A tryptophan on one of the target's helices offered a broad aromatic face at one end of the site, which ran from there across a patch of β-strands to a histidine-bearing loop and neighbouring helices. The target was a PAS domain-containing protein from Lactobacillus, and the binder was a 68-residue minibinder with three helices. All structures and outcomes here were computed predictions, and none was tested by experiment.

Target sequence: MSGKGQAQRYSGQGQKHLRAQLGFTLHDIASNIPVALMIYSQEDGRILFVNQGTLQLLGYDNLWDFYDEVNTQAVHVVAPRDLQRVTDWLKKFKDNQQESDQLKYRVINRGGGEIKVLANFHLVENPHYGPIIYQTLMTI

Starting binder: RRRRRELYEENAAEVERALAKLDPDRDADFIAEVREIVEELRDSGLDAVSLQAAFFAILTRIAEVRAQ

Computed backbone of the complex, before any changes:
């Protein structure tokens, strides 16, 4: 008889994956993905994760300087002249229960310069954080 | 320095709250493993971006285990 002598599917499935999942997450999402990625809550706009590509795109040397500037709110990366348009668009995206879409808008970098990006948005239901958005950013 | 410690402490507390929602008998091995990993993260030398990614994955996984 293997294990506890029972095939308890729900008790056995969690333990062995966590370390493997962390290895993949640490290597690929944080450092190796060549695209700017930002993950944030659809409900309150709080940034849950940004990768090195996002920091590099926006001209920040580290996470802390970035968070000080945006106060952990994803919408604060939006250039002031696009803020209302992007905010309204995101509200319609949420109200229409869209799962994915694209939008061109301007972000603001550390020096106050504007960068035009194509943003891809993907809604994911996360069991801990609720509805979250994976947003990629590409300079255009 | 202090900001990394603050990030760690806030997320570790959130992990403990999430673990408290699990069944302490059925999920005992998983809970012990999560706590061991979080302890390793404290002194790991990981930068802030990587540390964020780790806690994001851990909290997601705890919630997945709870739902099963």
């Amino acid at each position: 008889m293997s294990g506890k002598g029972q095939a308890q599917r729900y008790s056995g499935q969690g333990q062995k994956h966590l370390r493997a999942q962390l290895g993949f997450t640490l290597h690929d999402i944080a450092s190796n993905i060549p695209v700017a990625l930002m993950i944030y809550s659809q409900e309150d706009g709080r940034i849950l994760f940004v990768n090195q590509g996002t920091l590099q795109l926006l001209g920040y040397d580290n996470l802390w300087d970035f968070y000080d500037e945006v106060n952990t709110q994803a919408v604060h990366v939006v250039a002031p002249r696009d803020l209302q348009r992007v905010t309204d668009w995101l509200k319609k995206f949420k109200d229409n229960q869209q799962e994915s879409d694209q939008l061109k808008y301007r972000v603001i970098n550390r020096g106050g310069g504007e960068i035009k990006v194509l943003a891809n948005f993907h809604l994911v239901e996360n069991p801990h954080y609720g509805p979250i958005i994976y947003q990629t950013l590409m300079t255009i | 320095r202090r900001r990394r410690r603050e990030l760690y402490e806030e997320n570790a507390a959130e992990v403990e709250r999430a673990l408290a929602k699990l069944d302490p008998d059925r999920d005992a091995d998983f809970i012990a493993e999560v706590r061991e990993i979080v302890e390793e993260l404290r002194d790991s030398g990981l930068d802030a971006v990587s540390l964020q990614a780790a806690f994001f994955a851990i909290l997601t996984r705890i919630a997945e285990v709870r739902a099963q």

Each round mutated the template, meaning the best design so far, and was judged against it. The starting binder was the first template.

Round 1 combined Q52M and L59Q in the binder's third helix. Binder Q52 had hydrogen-bonded to target Y67 and the backbone of L48 while resting against F49 and L63, and binder L59 had lain against target H128 and Y129. The variant ranked far worse. It had no reliable pose to inspect, but methionine cannot reproduce glutamine's hydrogen bonds, and glutamine is a polar substitute for leucine, so either mutation could have been responsible.

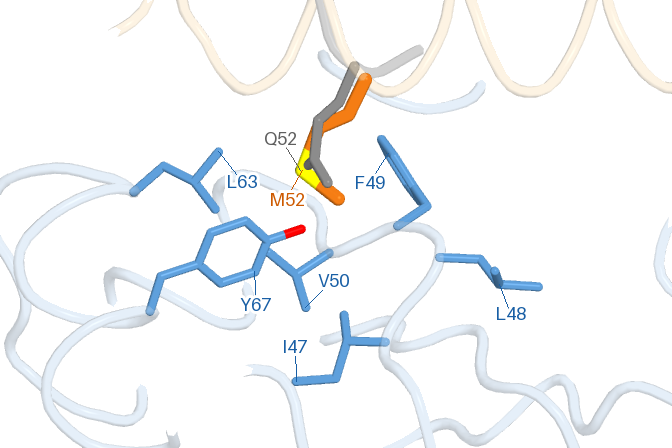
Q52M near target L48, F49, L63 and Y67, with the old side chain in gray, the new one in orange and target residues in blue. These views use one predicted model apiece and draw its polar contacts as dashes; a bond that most other predictions lack is treated as absent in the text.

Round 2 paired E14T with Q52V. Binder E14 had hydrogen-bonded to target H128, and Q52 had made the bonds just described. Predicted affinity fell sharply. Again the binder could not be placed with confidence. Both replacements were shorter and β-branched, and probably could not reach the old partners. The loss of Q52 was common to both rounds, which suggested that it mattered without isolating it.

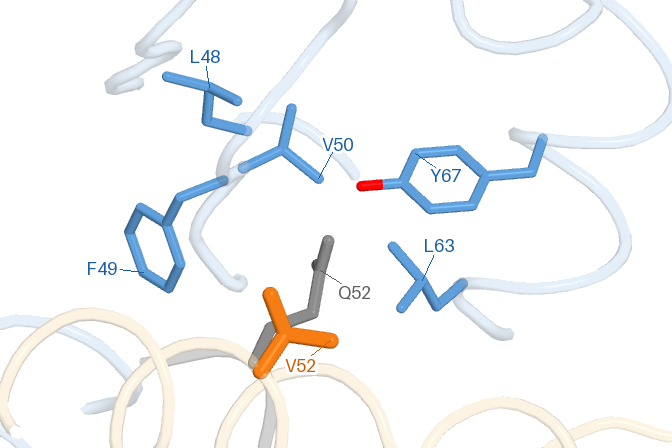
Q52V, with the variant laid onto the earlier design's pose, near target L48, F49, V50, L63 and Y67.

Round 3 made F30L and V34M in the second helix, where both original residues had only grazed target L18. Predicted binding was essentially unchanged. Binder L30 stayed at the fringe and M34 met L18 more fully, but this extra hydrophobic contact brought no evident benefit.

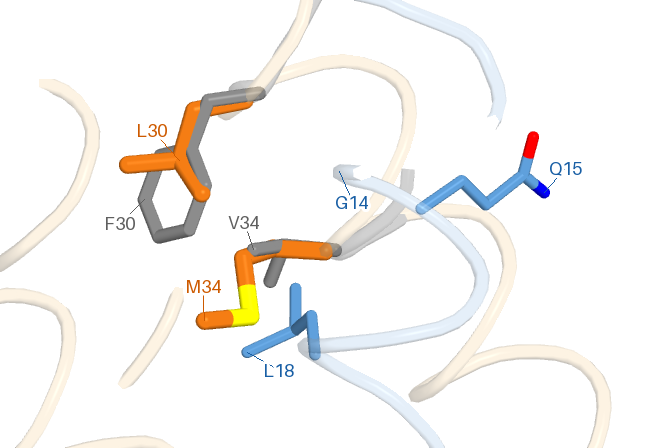
F30L and V34M beside target G14, Q15 and L18.

Round 4 tested I37E, replacing an isoleucine that had sat against target L18, R19 and L22. The design ranked about level with the template. The glutamate found no lasting partner, even with R19 nearby, and binder E36 lost its salt bridge to that arginine. Binder A53 gained contact with target L26, which may have compensated in part.

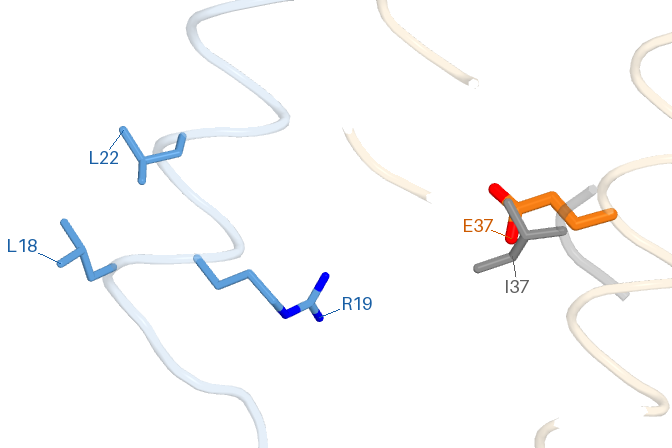
I37E near target L18, R19 and L22.

Round 5 changed the same isoleucine more gently, with I37V. This too scored neither above nor below the template to any clear degree. Valine kept target L18 and R19 but no longer reached L22. Taken with the glutamate result, this implied that position 37 was tolerant despite lying in the interface.

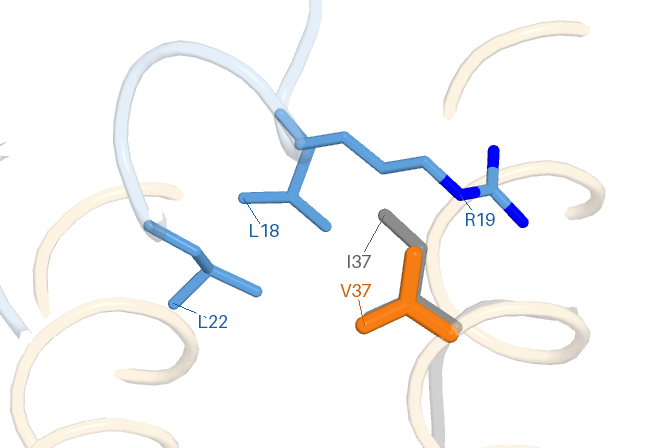
I37V near target L18, R19 and L22.

In round 6, A63G removed a methyl group that had pressed against target P127 and H128. Predicted affinity rose sharply, and the variant became the template. Glycine only brushed those loop residues. Since it usually costs some helix stability, the gain suggested that even alanine had crowded the loop and that removing it let the helix sit more comfortably.

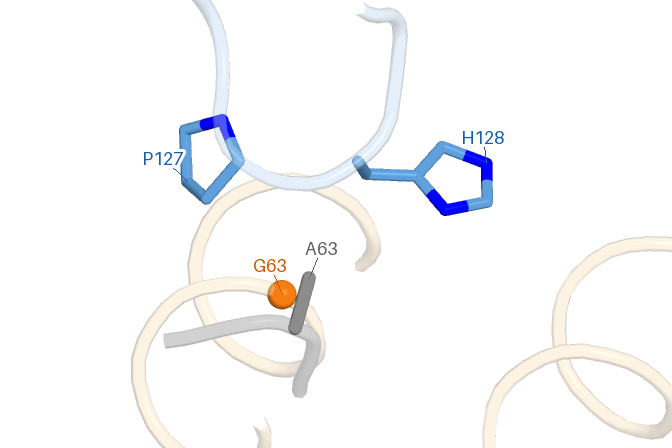
A63G beside target P127 and H128.

Round 7 brought together R4L, L46F, A48M and A57T. Binder R4 had leaned on target W64, L46 had skimmed L26, A48 had met L63 and W64, and A57 had touched T25. The combination ranked lower. Binder F46 engaged target L26, M48 kept alanine's partners and T57 shifted to Q21 and L22. Binder Q52 gained contact with target L48 and a backbone hydrogen bond to V50, but drew away from Y67. Neither L4 nor L7 of the binder now held W64. Poorer coverage of the tryptophan was a plausible cause, though no single mutation could be blamed.

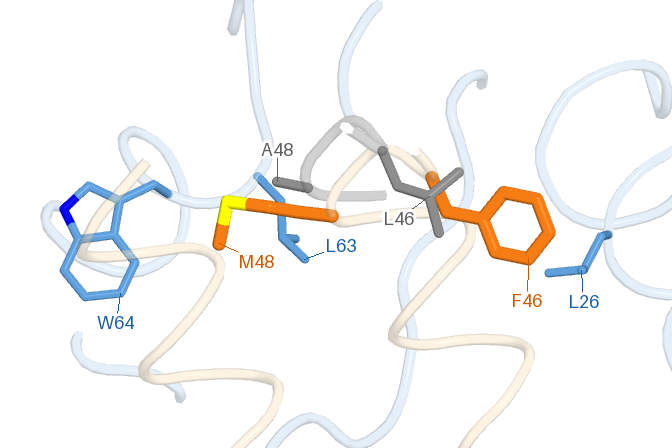
A48M and L46F with target L26, L63 and W64.

Round 8 introduced G63H and E64Q. Binder G63 had been in light contact with target P127 and H128, and E64 with P127. The variant scored far below the template and had no dependable pose. A clash between histidine and the loop would fit the earlier preference for glycine over alanine, although a contribution from E64Q could not be excluded.

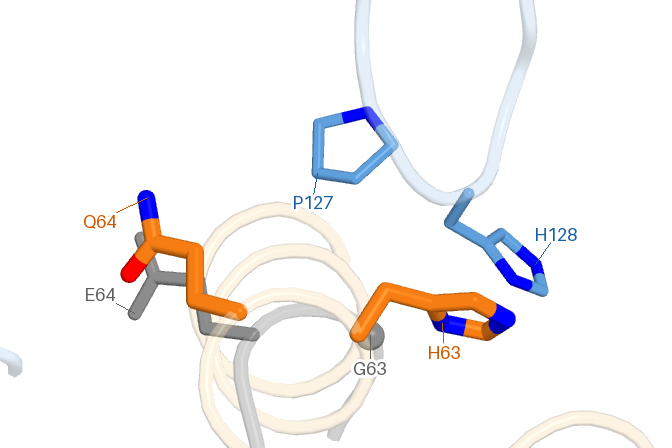
G63H and E64Q next to target P127 and H128.

Round 9 added a hydroxyl through F56Y. The phenylalanine had nestled among target I39, L48, Y129 and I132. Predicted binding was reduced. Tyrosine made a hydrogen bond to target Y134 but lost L48, and elsewhere binder E14 gained a salt bridge to target R46 while E33 left L18. The new bond probably did not repay the cost of fitting a polar group into a largely hydrophobic pocket.

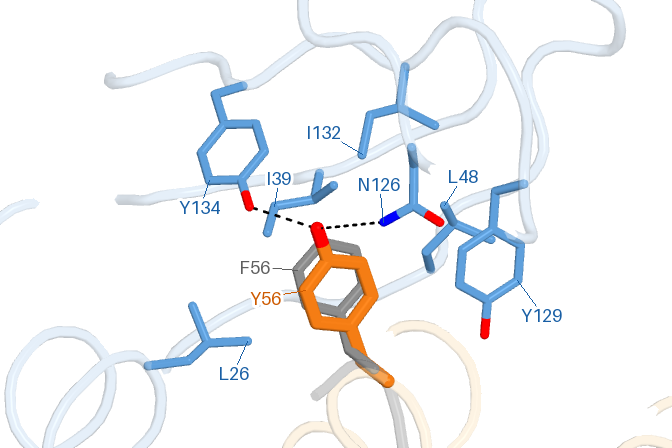
F56Y among target I39, L48, Y129, I132 and Y134.

Round 10 tried V65I near the binder's C-terminus, where valine had had no consistent target contact. The ranking hardly moved. Isoleucine also stayed clear of the target, so the added carbon apparently had nothing there to act on.

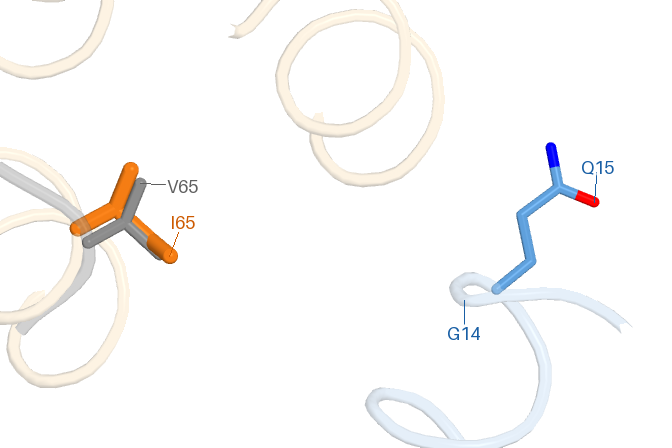
V65I, shown with target G14 and Q15.

Round 11 combined A18V, E40G, V49L and L59I. Binder A18 had grazed target H128, E40 had formed a salt bridge with R19, V49 had fitted against A30, F49 and N51, and L59 had met H128 and Y129. Predicted affinity dropped steeply. Binder V18 made fuller contact with H128 and I59 kept leucine's partners, but G40 lost the salt bridge and L49 moved over to target Q52, L55 and L63. The missing charge pair and the displaced side chain were both reasonable suspects, as was a glycine weakening the second helix.

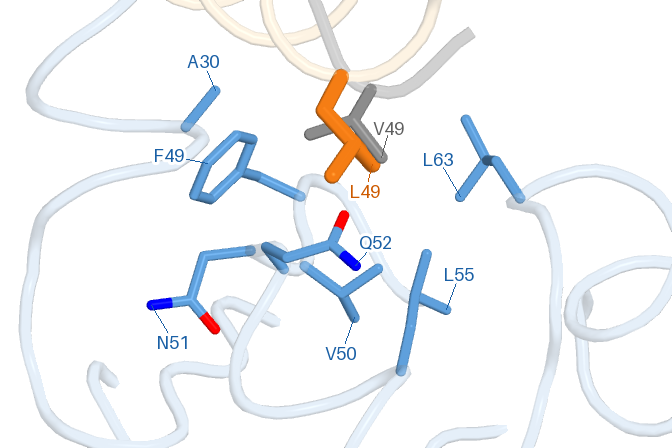
V49L among target A30, F49, N51, Q52, L55 and L63.

Round 12 made A53G and A57V, a turn apart in the third helix. Binder A53 had rested on target F49, and A57 on T25. The pair ranked better and was carried forward. Glycine eased away from F49, valine reached target L22, and binder Q52 gained contact with target L48. Trimming one position while filling out the next may have matched the surface more closely, but the two effects were not separated.

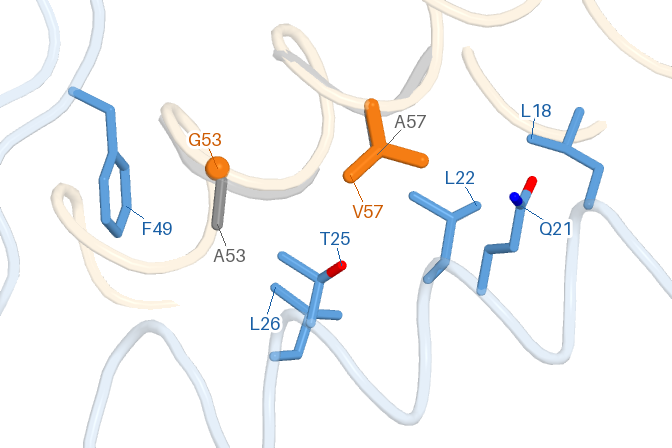
A57V and A53G near target L22, T25, L26 and F49.

Round 13 paired R3I with F56P. Binder R3 had lain along target W64 and formed a salt bridge with D68, while F56 had occupied its hydrophobic pocket. This variant scored below the template. Isoleucine still touched W64 and D68 but could not pair charges, and proline kept L48 and Y129 while losing I39 and I132. Binder Q52 also lost contact with target L48. New interactions of binder E14 with target R46 and binder S50 with L26 did not make up the difference. The emptier pocket, a proline-strained helix and the lost salt bridge could all have contributed.

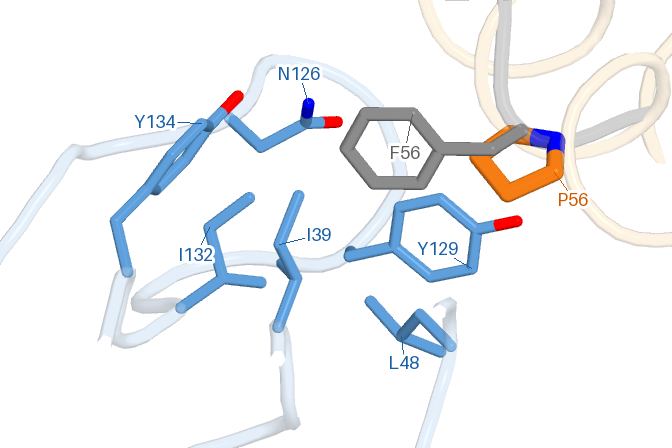
F56P with target I39, L48, Y129 and I132.

Round 14 placed valines at two positions, through A48V and S50V. Binder A48 had sat against target L63 and W64, and S50 had brushed L26 and A30. Predicted binding weakened. Binder V48 kept the same partners and V50 settled against L26, but binder Q52 lost its contact with target L48. As in round 7, a larger residue at 48 accompanied a lower rank, hinting at limited room there.

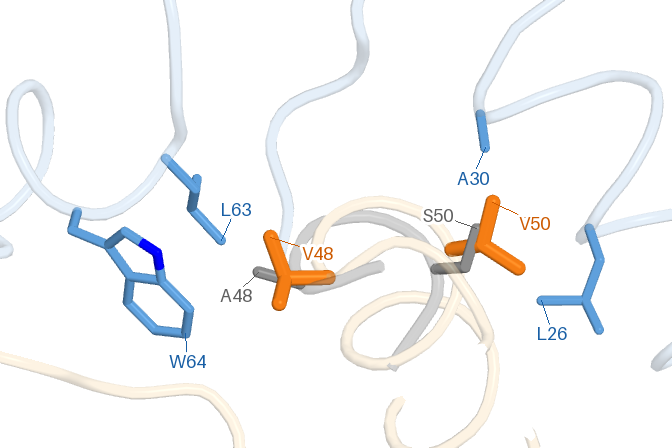
A48V and S50V near target L26, A30, L63 and W64.

Round 15 combined R1S, A48G, S50E and R61Y. Binder R1 had had no stable target contact, A48 had met L63 and W64, S50 had skimmed L26 and A30, and R61 had just reached L18. Predicted binding improved, and this design became the template. Binder Y61 lay against target H17 and L18, E50 rested on L26, G48 only lightly touched its former partners, and S1 grazed W64. Elsewhere, binder V49 reached target L55, V57 reached Q21, and binder Q52 regained its hydrogen bond to the L48 backbone. Added aromatic contact and less crowding at 48 were both credible explanations, though the gain belonged to the set as a whole.

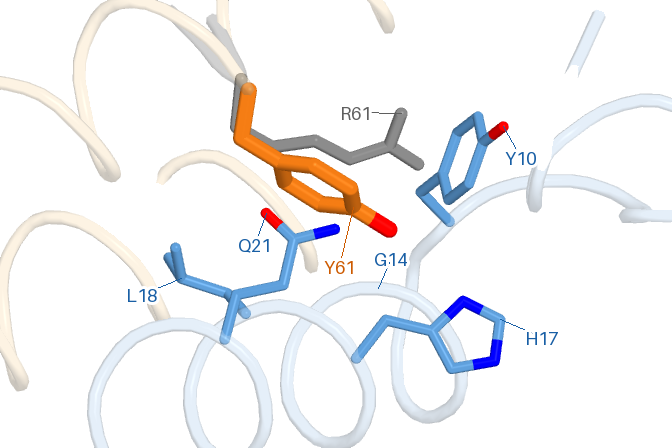
R61Y near target H17, L18 and Q21.

Round 16 tested R4D and E33D. Binder R4 had leaned against target W64, and E33 had hydrogen-bonded to Q15. The variant ranked about the same, so the template was retained. Binder D4 hydrogen-bonded to W64, and D33 to both Y10 and Q15. Binder D29 also met target Y10, and V49 traded L55 for L63. However, the hydrogen bonds from binder D47 to target Q52 and from binder Q52 to the L48 backbone disappeared, so gains and losses may have cancelled.

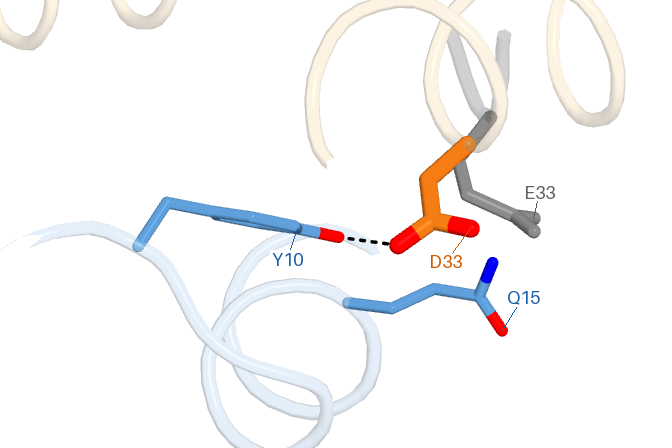
E33D beside target Y10 and Q15.

The best design overall came from round 15 and carried R1S, A48G, S50E, A53G, A57V, R61Y and A63G. It ranked far above the starting binder, and its interface was predicted with confidence.

Final binder: SRRRRELYEENAAEVERALAKLDPDRDADFIAEVREIVEELRDSGLDGVELQGAFFVILTYIGEVRAQ

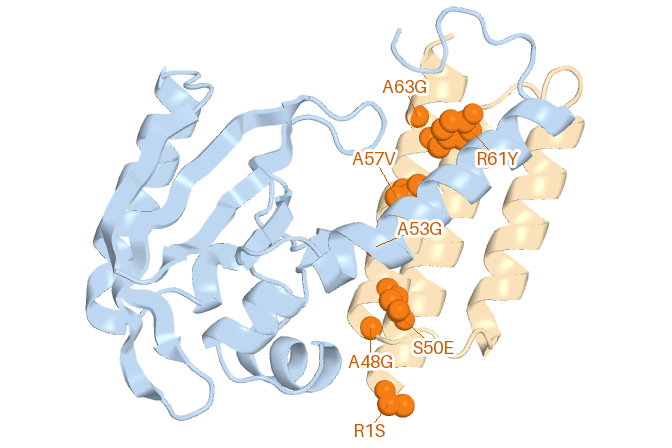
The final complex, with the target in pale blue, the binder in pale orange and side chains that differ from the start as orange spheres.

Overall, the predictions favored a closely seated third helix carrying most of the interface. They preferred phenylalanine at binder position 56, in the pocket of target I39, L48, Y129 and I132, and the clearest gain came from glycine at 63, facing P127 and H128. On evidence from combined mutations only, they also favored glutamine at 52 for hydrogen bonds to target Y67 and the L48 backbone, valine at 49 and 57, leucine at 59, glycine at 48 and 53, glutamate at 50, and tyrosine at 61 against H17 and L18. Around this core, the best design kept binder R3 paired with target D68, E14 with R46 and H128, and E40 with R19, while binder R3, R4 and L7 covered W64.

The changes to avoid, by these predictions, were a hydroxyl or proline at 56, and probably bulk at 48 or 63, a nonpolar residue at 52 and the loss of those salt bridges. Binder positions 4, 30, 33, 34, 37 and 65 tolerated substitutions without any clear predicted gain.